Researcher: The target is tRNA-specific adenosine deaminase from a Porticoccaceae bacterium, and the binder is an 85-residue minibinder.

Target sequence: MTNLNGNPLFMERAIELAEIARDIGEVPVGSVVVKENEIIGEGYNSCIRLSDPSAHAEMIALKNAAKFQRNYRLVDCDLYVTIEPCLMCYGAMIHARIKNLFFGADEPKAGVVKSNPILIDKINLNHKIKFSGGMMRERCACLMQKFFHARRKTKTMF

Starting design: DIKEEIEEYIEDIEKYLKNKDLKGVLKFYEKLAKFFKKEGMDEEYEVFDIFLKKLKKKKISDEEKLKRVKRIISQAKFALKRLLQ

How does this design sit?

Modeller: The complexes are modelled, so every structure and binding outcome here is a prediction, not a measurement. Binder helix 3 lies across target Asp23, Ile24, Gly25 and Arg49, with its Glu46 forming a salt bridge to that arginine. Binder helix 4 follows the target helix bearing Arg13 through Asp23, covering Ile20 and pairing its own arginines with target Glu19 and Asp23.

Researcher: What happens with arginine 68 to valine and glutamine 75 to leucine, both in binder helix 4?

Modeller: The pair is computed to be unfavorable. Binder Arg68 had a salt bridge to target Asp23, and binder Gln75 hydrogen-bonded to target Arg13 and Glu42. Hydrocarbon side chains can do neither, a plausible cost, though the variant's placement is uncertain.

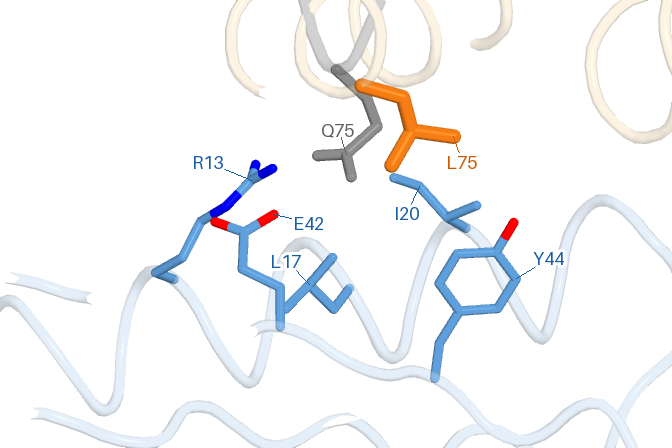
Glutamine 75 to leucine near target Arg13, Ile20 and Glu42, with the old side chain gray, the new orange and target residues blue. Each close-up shows one of several predicted models, with close polar atoms joined by dashes; the discussion ignores those that don't recur across predictions.

Researcher: And phenylalanine 51 to serine in helix 3, with arginine 71 to lysine in helix 4?

Modeller: The modelled interface deteriorates sharply, leaving no reliable pose. Binder Phe51 covered target Asp23 and Ile24, while binder Arg71 lay along target Glu16, Glu19 and Ile20. Lysine keeps the charge, so lost packing surface at either position may be responsible.

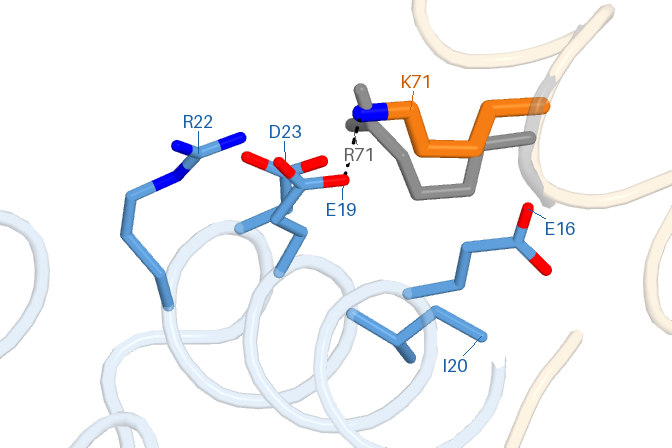
Arginine 71 to lysine beside target Glu16, Glu19, Ile20 and Asp23.

Researcher: What about glutamate 46 to tyrosine with arginine 71 to aspartate?

Modeller: That is computed to be strongly unfavorable, and its new contacts cannot be trusted. Tyrosine cannot keep the salt bridge to target Arg49. Aspartate would put a short, negative side chain where arginine paired with target Glu19 and Asp23, probably inviting repulsion.

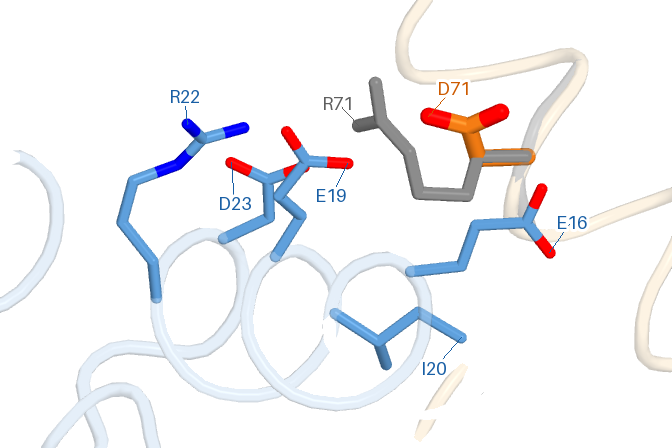
Arginine 71 to aspartate, laid onto the earlier pose, near target Glu19 and Asp23.

Researcher: Lysine 54 to tyrosine in helix 3, plus phenylalanine 78 to leucine in helix 4?

Modeller: The modelled interface deteriorates greatly. The lysine rested against target Ile24 and Gly25, and the phenylalanine against target Arg13. With no dependable pose for the variant, the cause stays open.

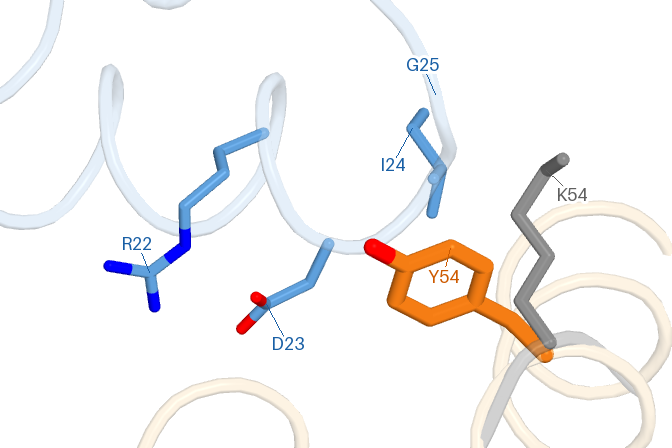
Lysine 54 to tyrosine, laid onto the earlier pose, near target Ile24 and Gly25.

Researcher: How does arginine 82 to histidine fare, late in helix 4?

Modeller: It is computed to be strongly favorable, and this variant becomes the working design. Arginine had no lasting contact, whereas histidine settles against target Ile40 and Phe68. Binder Phe78 also gains target Ile39 and Glu42, although binder Gln75 loses its hydrogen bond to target Arg13. A compact ring seems to suit this hydrophobic patch better than a long, charged chain.

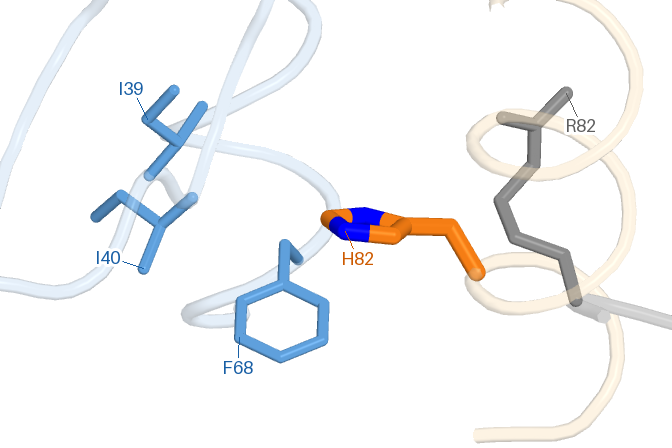
Arginine 82 to histidine beside target Ile39, Ile40 and Phe68.

Researcher: From there, isoleucine 72 to tyrosine and histidine 82 to leucine, both in helix 4?

Modeller: The modelled interface deteriorates markedly. Tyrosine keeps the contact with target Ile20 and adds a hydrogen bond to target Asp23, while leucine leaves target Ile40 to lie against Asn64, Lys67 and Phe68. Binder Phe51 and Lys54 both lose target Ile24, suggesting that the new contacts come at the expense of helix 3's seating.

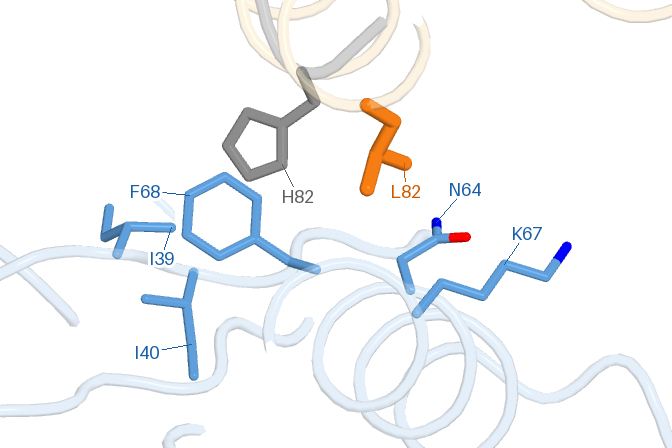
Histidine 82 to leucine among target Ile40, Asn64, Lys67 and Phe68.

Researcher: Take glutamate 43 to glutamine in helix 3, isoleucine 72 to threonine and phenylalanine 78 to leucine.

Modeller: Together they are computed to be highly unfavorable, with the binder's position unresolved. The glutamate only grazed target Arg49 and Leu50, but the isoleucine met target Ile20 and the phenylalanine spanned the target strand from Ile39 to Glu42. Shrinking those hydrophobic side chains may be the larger cost.

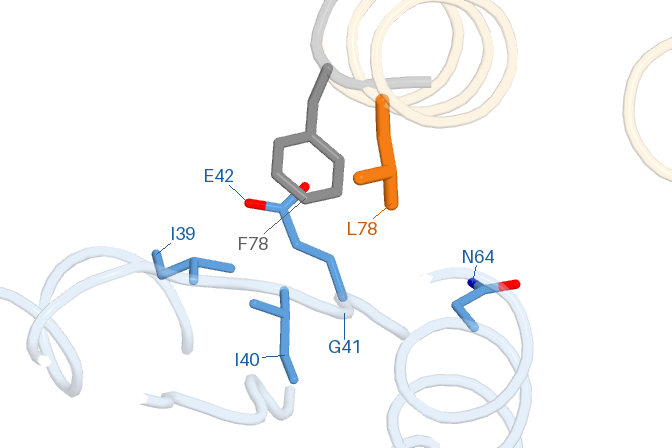
Phenylalanine 78 to leucine beside target Ile39 through Glu42.

Researcher: What of phenylalanine 78 to isoleucine, with glutamine 85 to tyrosine at the binder's tail?

Modeller: The modelled interface deteriorates. Isoleucine merely brushes target Arg13 and Glu42, and binder positions 82 and 85 both lose target Phe68. A flat ring probably covers the strand around target Gly41 better than a branched chain, though the tail substitution may contribute.

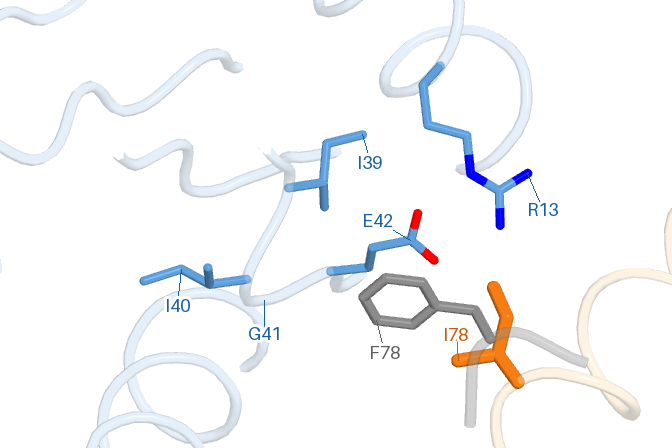
Phenylalanine 78 to isoleucine near target Arg13, Gly41 and Glu42.

Researcher: And glutamate 43 to aspartate with glutamine 75 to histidine?

Modeller: The modelled interface improves, and both substitutions are carried forward. Aspartate turns a glancing contact with target Arg49 into a salt bridge. Histidine keeps glutamine's contacts with target Ile20 and Tyr44, reaches target Leu17 and hydrogen-bonds to target Glu42. A polar ring seems suited to that mixed surface, but either substitution could account for the gain.

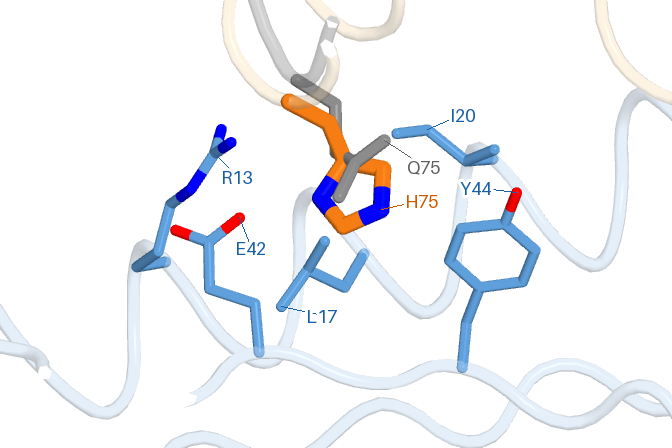
Glutamine 75 to histidine among target Leu17, Ile20, Glu42 and Tyr44.

Researcher: How about aspartate 43 to proline, lysine 54 to glutamate and phenylalanine 78 to methionine?

Modeller: This variant is computed to be unfavorable. Proline meets target Leu50, but binder positions 43 and 46 both lose their salt bridges to target Arg49. The new glutamate gives up target Ile24 and skims the like-charged Asp23, while methionine covers only Ile39 and Glu42 of the target strand. Any of these could matter.

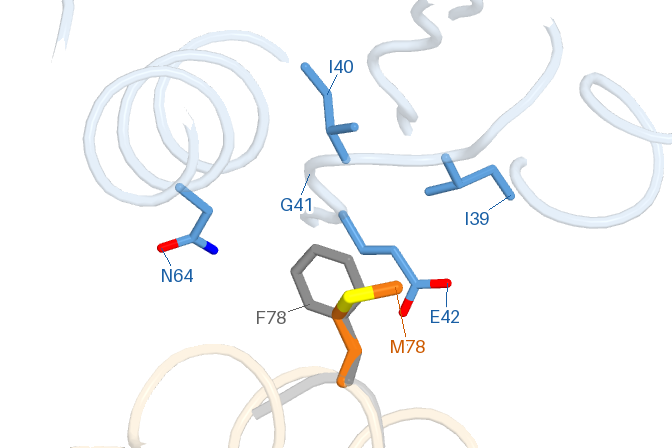
Phenylalanine 78 to methionine beside target Ile39 through Glu42.

Researcher: Consider glycine 24 to lysine in binder helix 2, lysine 54 to arginine, and leucine 83 to glutamine in helix 4.

Modeller: The set is computed to be favorable and joins the working design. Arginine stays against target Ile24 and adds a hydrogen bond to the backbone of target Asp23. Where leucine had no stable partner, glutamine hydrogen-bonds to target Asn64 and the backbone of target Glu42. These bonds plausibly outweigh binder Gln85 letting go of target Phe68 and Arg70. Binder position 24 stays off the interface.

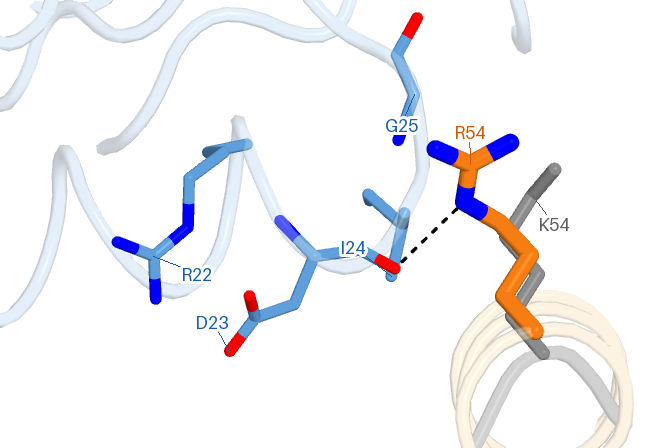
Lysine 54 to arginine beside target Asp23 and Ile24.

Researcher: Glutamate 30 to lysine, in helix 2?

Modeller: The modelled interface is essentially unchanged, so the working design stands. Neither side chain engages the target, which may be why the charge reversal is tolerated. Binder Val47 loses target Ile24 at no evident cost.

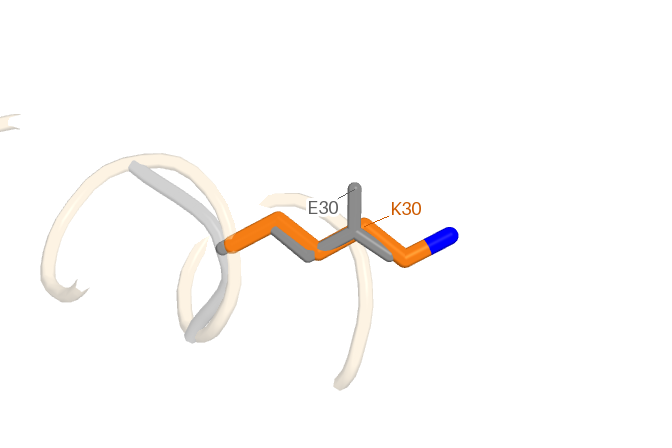
Glutamate 30 to lysine, with no target residue close enough to draw.

Researcher: What does arginine 71 to tyrosine do alone?

Modeller: It is computed to be about neutral and is not kept. Tyrosine still lies along target Glu16, Glu19 and Ile20. The salt bridges to target Glu19 and Asp23 go, but so does a positive charge close to target Arg22. Those effects may offset each other, or broad packing may matter more here than charge.

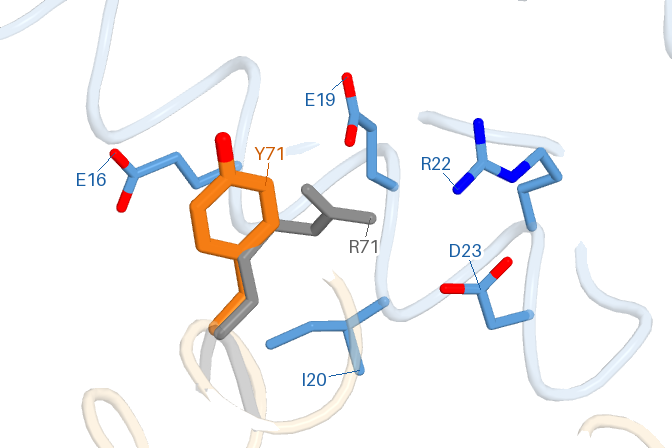
Arginine 71 to tyrosine near target Glu16, Glu19, Ile20 and Arg22.

Researcher: Isoleucine 2 to leucine in helix 1, with tyrosine 29 to phenylalanine and alanine 33 to isoleucine in helix 2?

Modeller: The modelled interface holds about level, and none is adopted. These positions have no persistent contact with the target before or after.

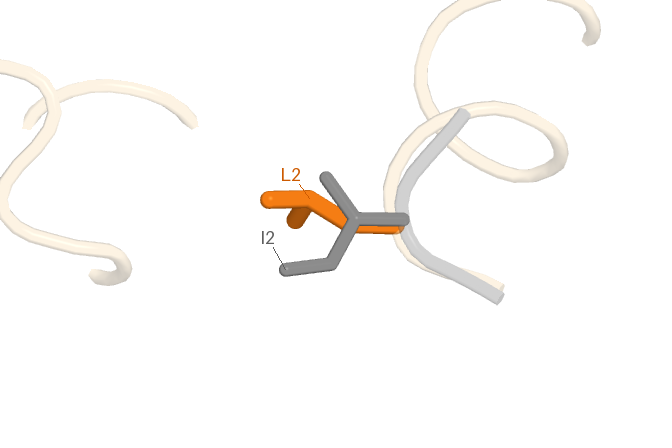
Isoleucine 2 to leucine, with no target residue within drawing range.

Researcher: And tyrosine 9 to arginine, in helix 1?

Modeller: The computed outcome is much the same as for the working design, which keeps its tyrosine. Both residues sit outside the interface, so the added charge probably has little to act on.

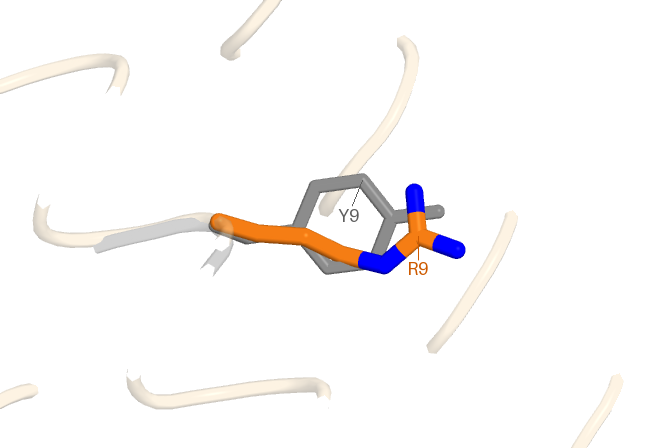
Tyrosine 9 to arginine, with no target residue near enough to show.

Researcher: What about phenylalanine 51 to glutamine, with serine 74 to aspartate in helix 4?

Modeller: Here the modelled interface deteriorates. Glutamine scarcely reaches target Asp23 and Ile24, which the ring covered. Aspartate forfeits serine's hydrogen bonding to target Arg13 and brings negative charge near target Glu16. Binder Arg54 also loses its bond to the target backbone, and a new salt bridge from binder Glu64 to target Arg22 apparently fails to compensate.

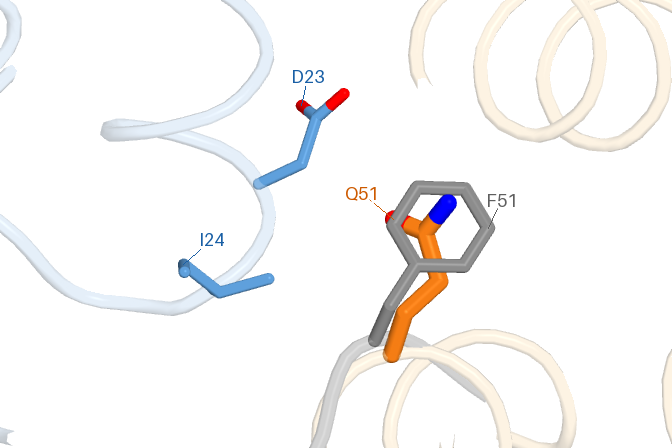
Phenylalanine 51 to glutamine beside target Asp23 and Ile24.

Researcher: Histidine 82 to phenylalanine together with glutamine 83 to isoleucine?

Modeller: That pairing is computed to be unfavorable. Phenylalanine retains target Phe68 and adds target Asn64, but isoleucine drops out of contact, giving up glutamine's hydrogen bonds to target Glu42 and Asn64. Their loss is a likely cause, although neither substitution appears alone.

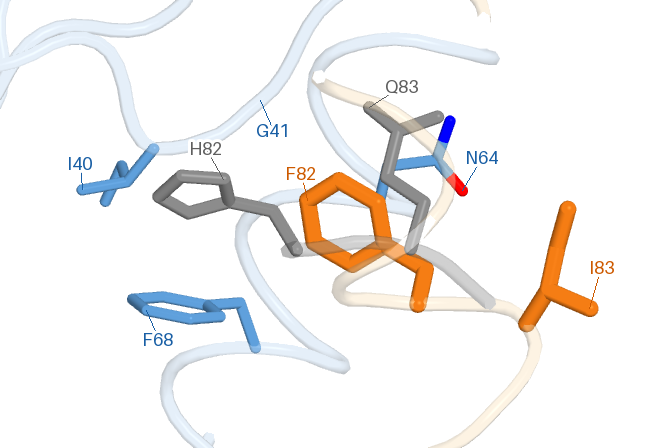
Histidine 82 to phenylalanine and glutamine 83 to isoleucine near target Asn64 and Phe68, with the old binder laid onto the new pose.

Researcher: Which design comes out best overall?

Modeller: The working design, carrying Lys24, Asp43, Arg54, His75, His82 and Gln83. It is computed to be far more favorable than the start, and its interface is predicted with confidence.

Final design: DIKEEIEEYIEDIEKYLKNKDLKKVLKFYEKLAKFFKKEGMDDEYEVFDIFLKRLKKKKISDEEKLKRVKRIISHAKFALKHQLQ

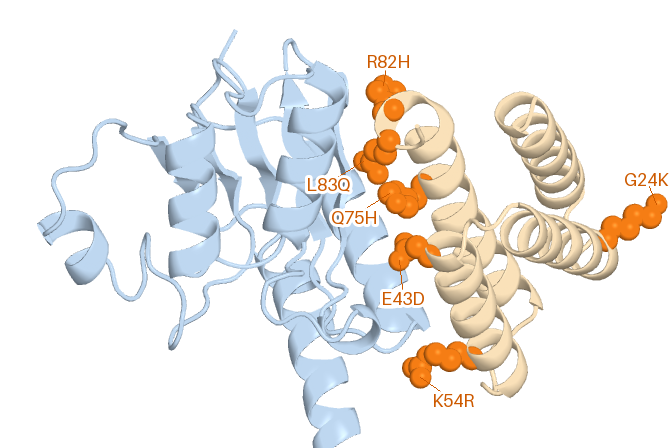
The final complex, with the target pale blue, the binder pale orange and side chains that differ from the start as orange spheres.

Researcher: So what does this target want from a binder?

Modeller: On binder helix 3, the predictions favor acids at 43 and 46 facing target Arg49, hydrophobic side chains at 47, 50 and 51 around target Ile24, and arginine at 54 reaching the target backbone.

On helix 4, they favor keeping Arg68 by target Asp23, Ile72 on target Ile20, and Ser74 bonded to target Arg13. Binder position 71 appears to need broad packing, which arginine or tyrosine supplies. Farther along, they favor histidine at 75 for packing and hydrogen bonding, phenylalanine at 78 over the target strand, histidine at 82 against target Phe68, and glutamine at 83 bonding to target Glu42 and Asn64. Only the gain from binder His82 is shown in isolation.

The predictions argue against acids at binder positions 54, 71 and 74 near the target's acidic helix, removing the rings at 51 and 78, resizing 72, and purely hydrophobic replacements at 68, 75, 82 and 83. Each of those cautions comes from combined substitutions, so the individual costs remain inferences.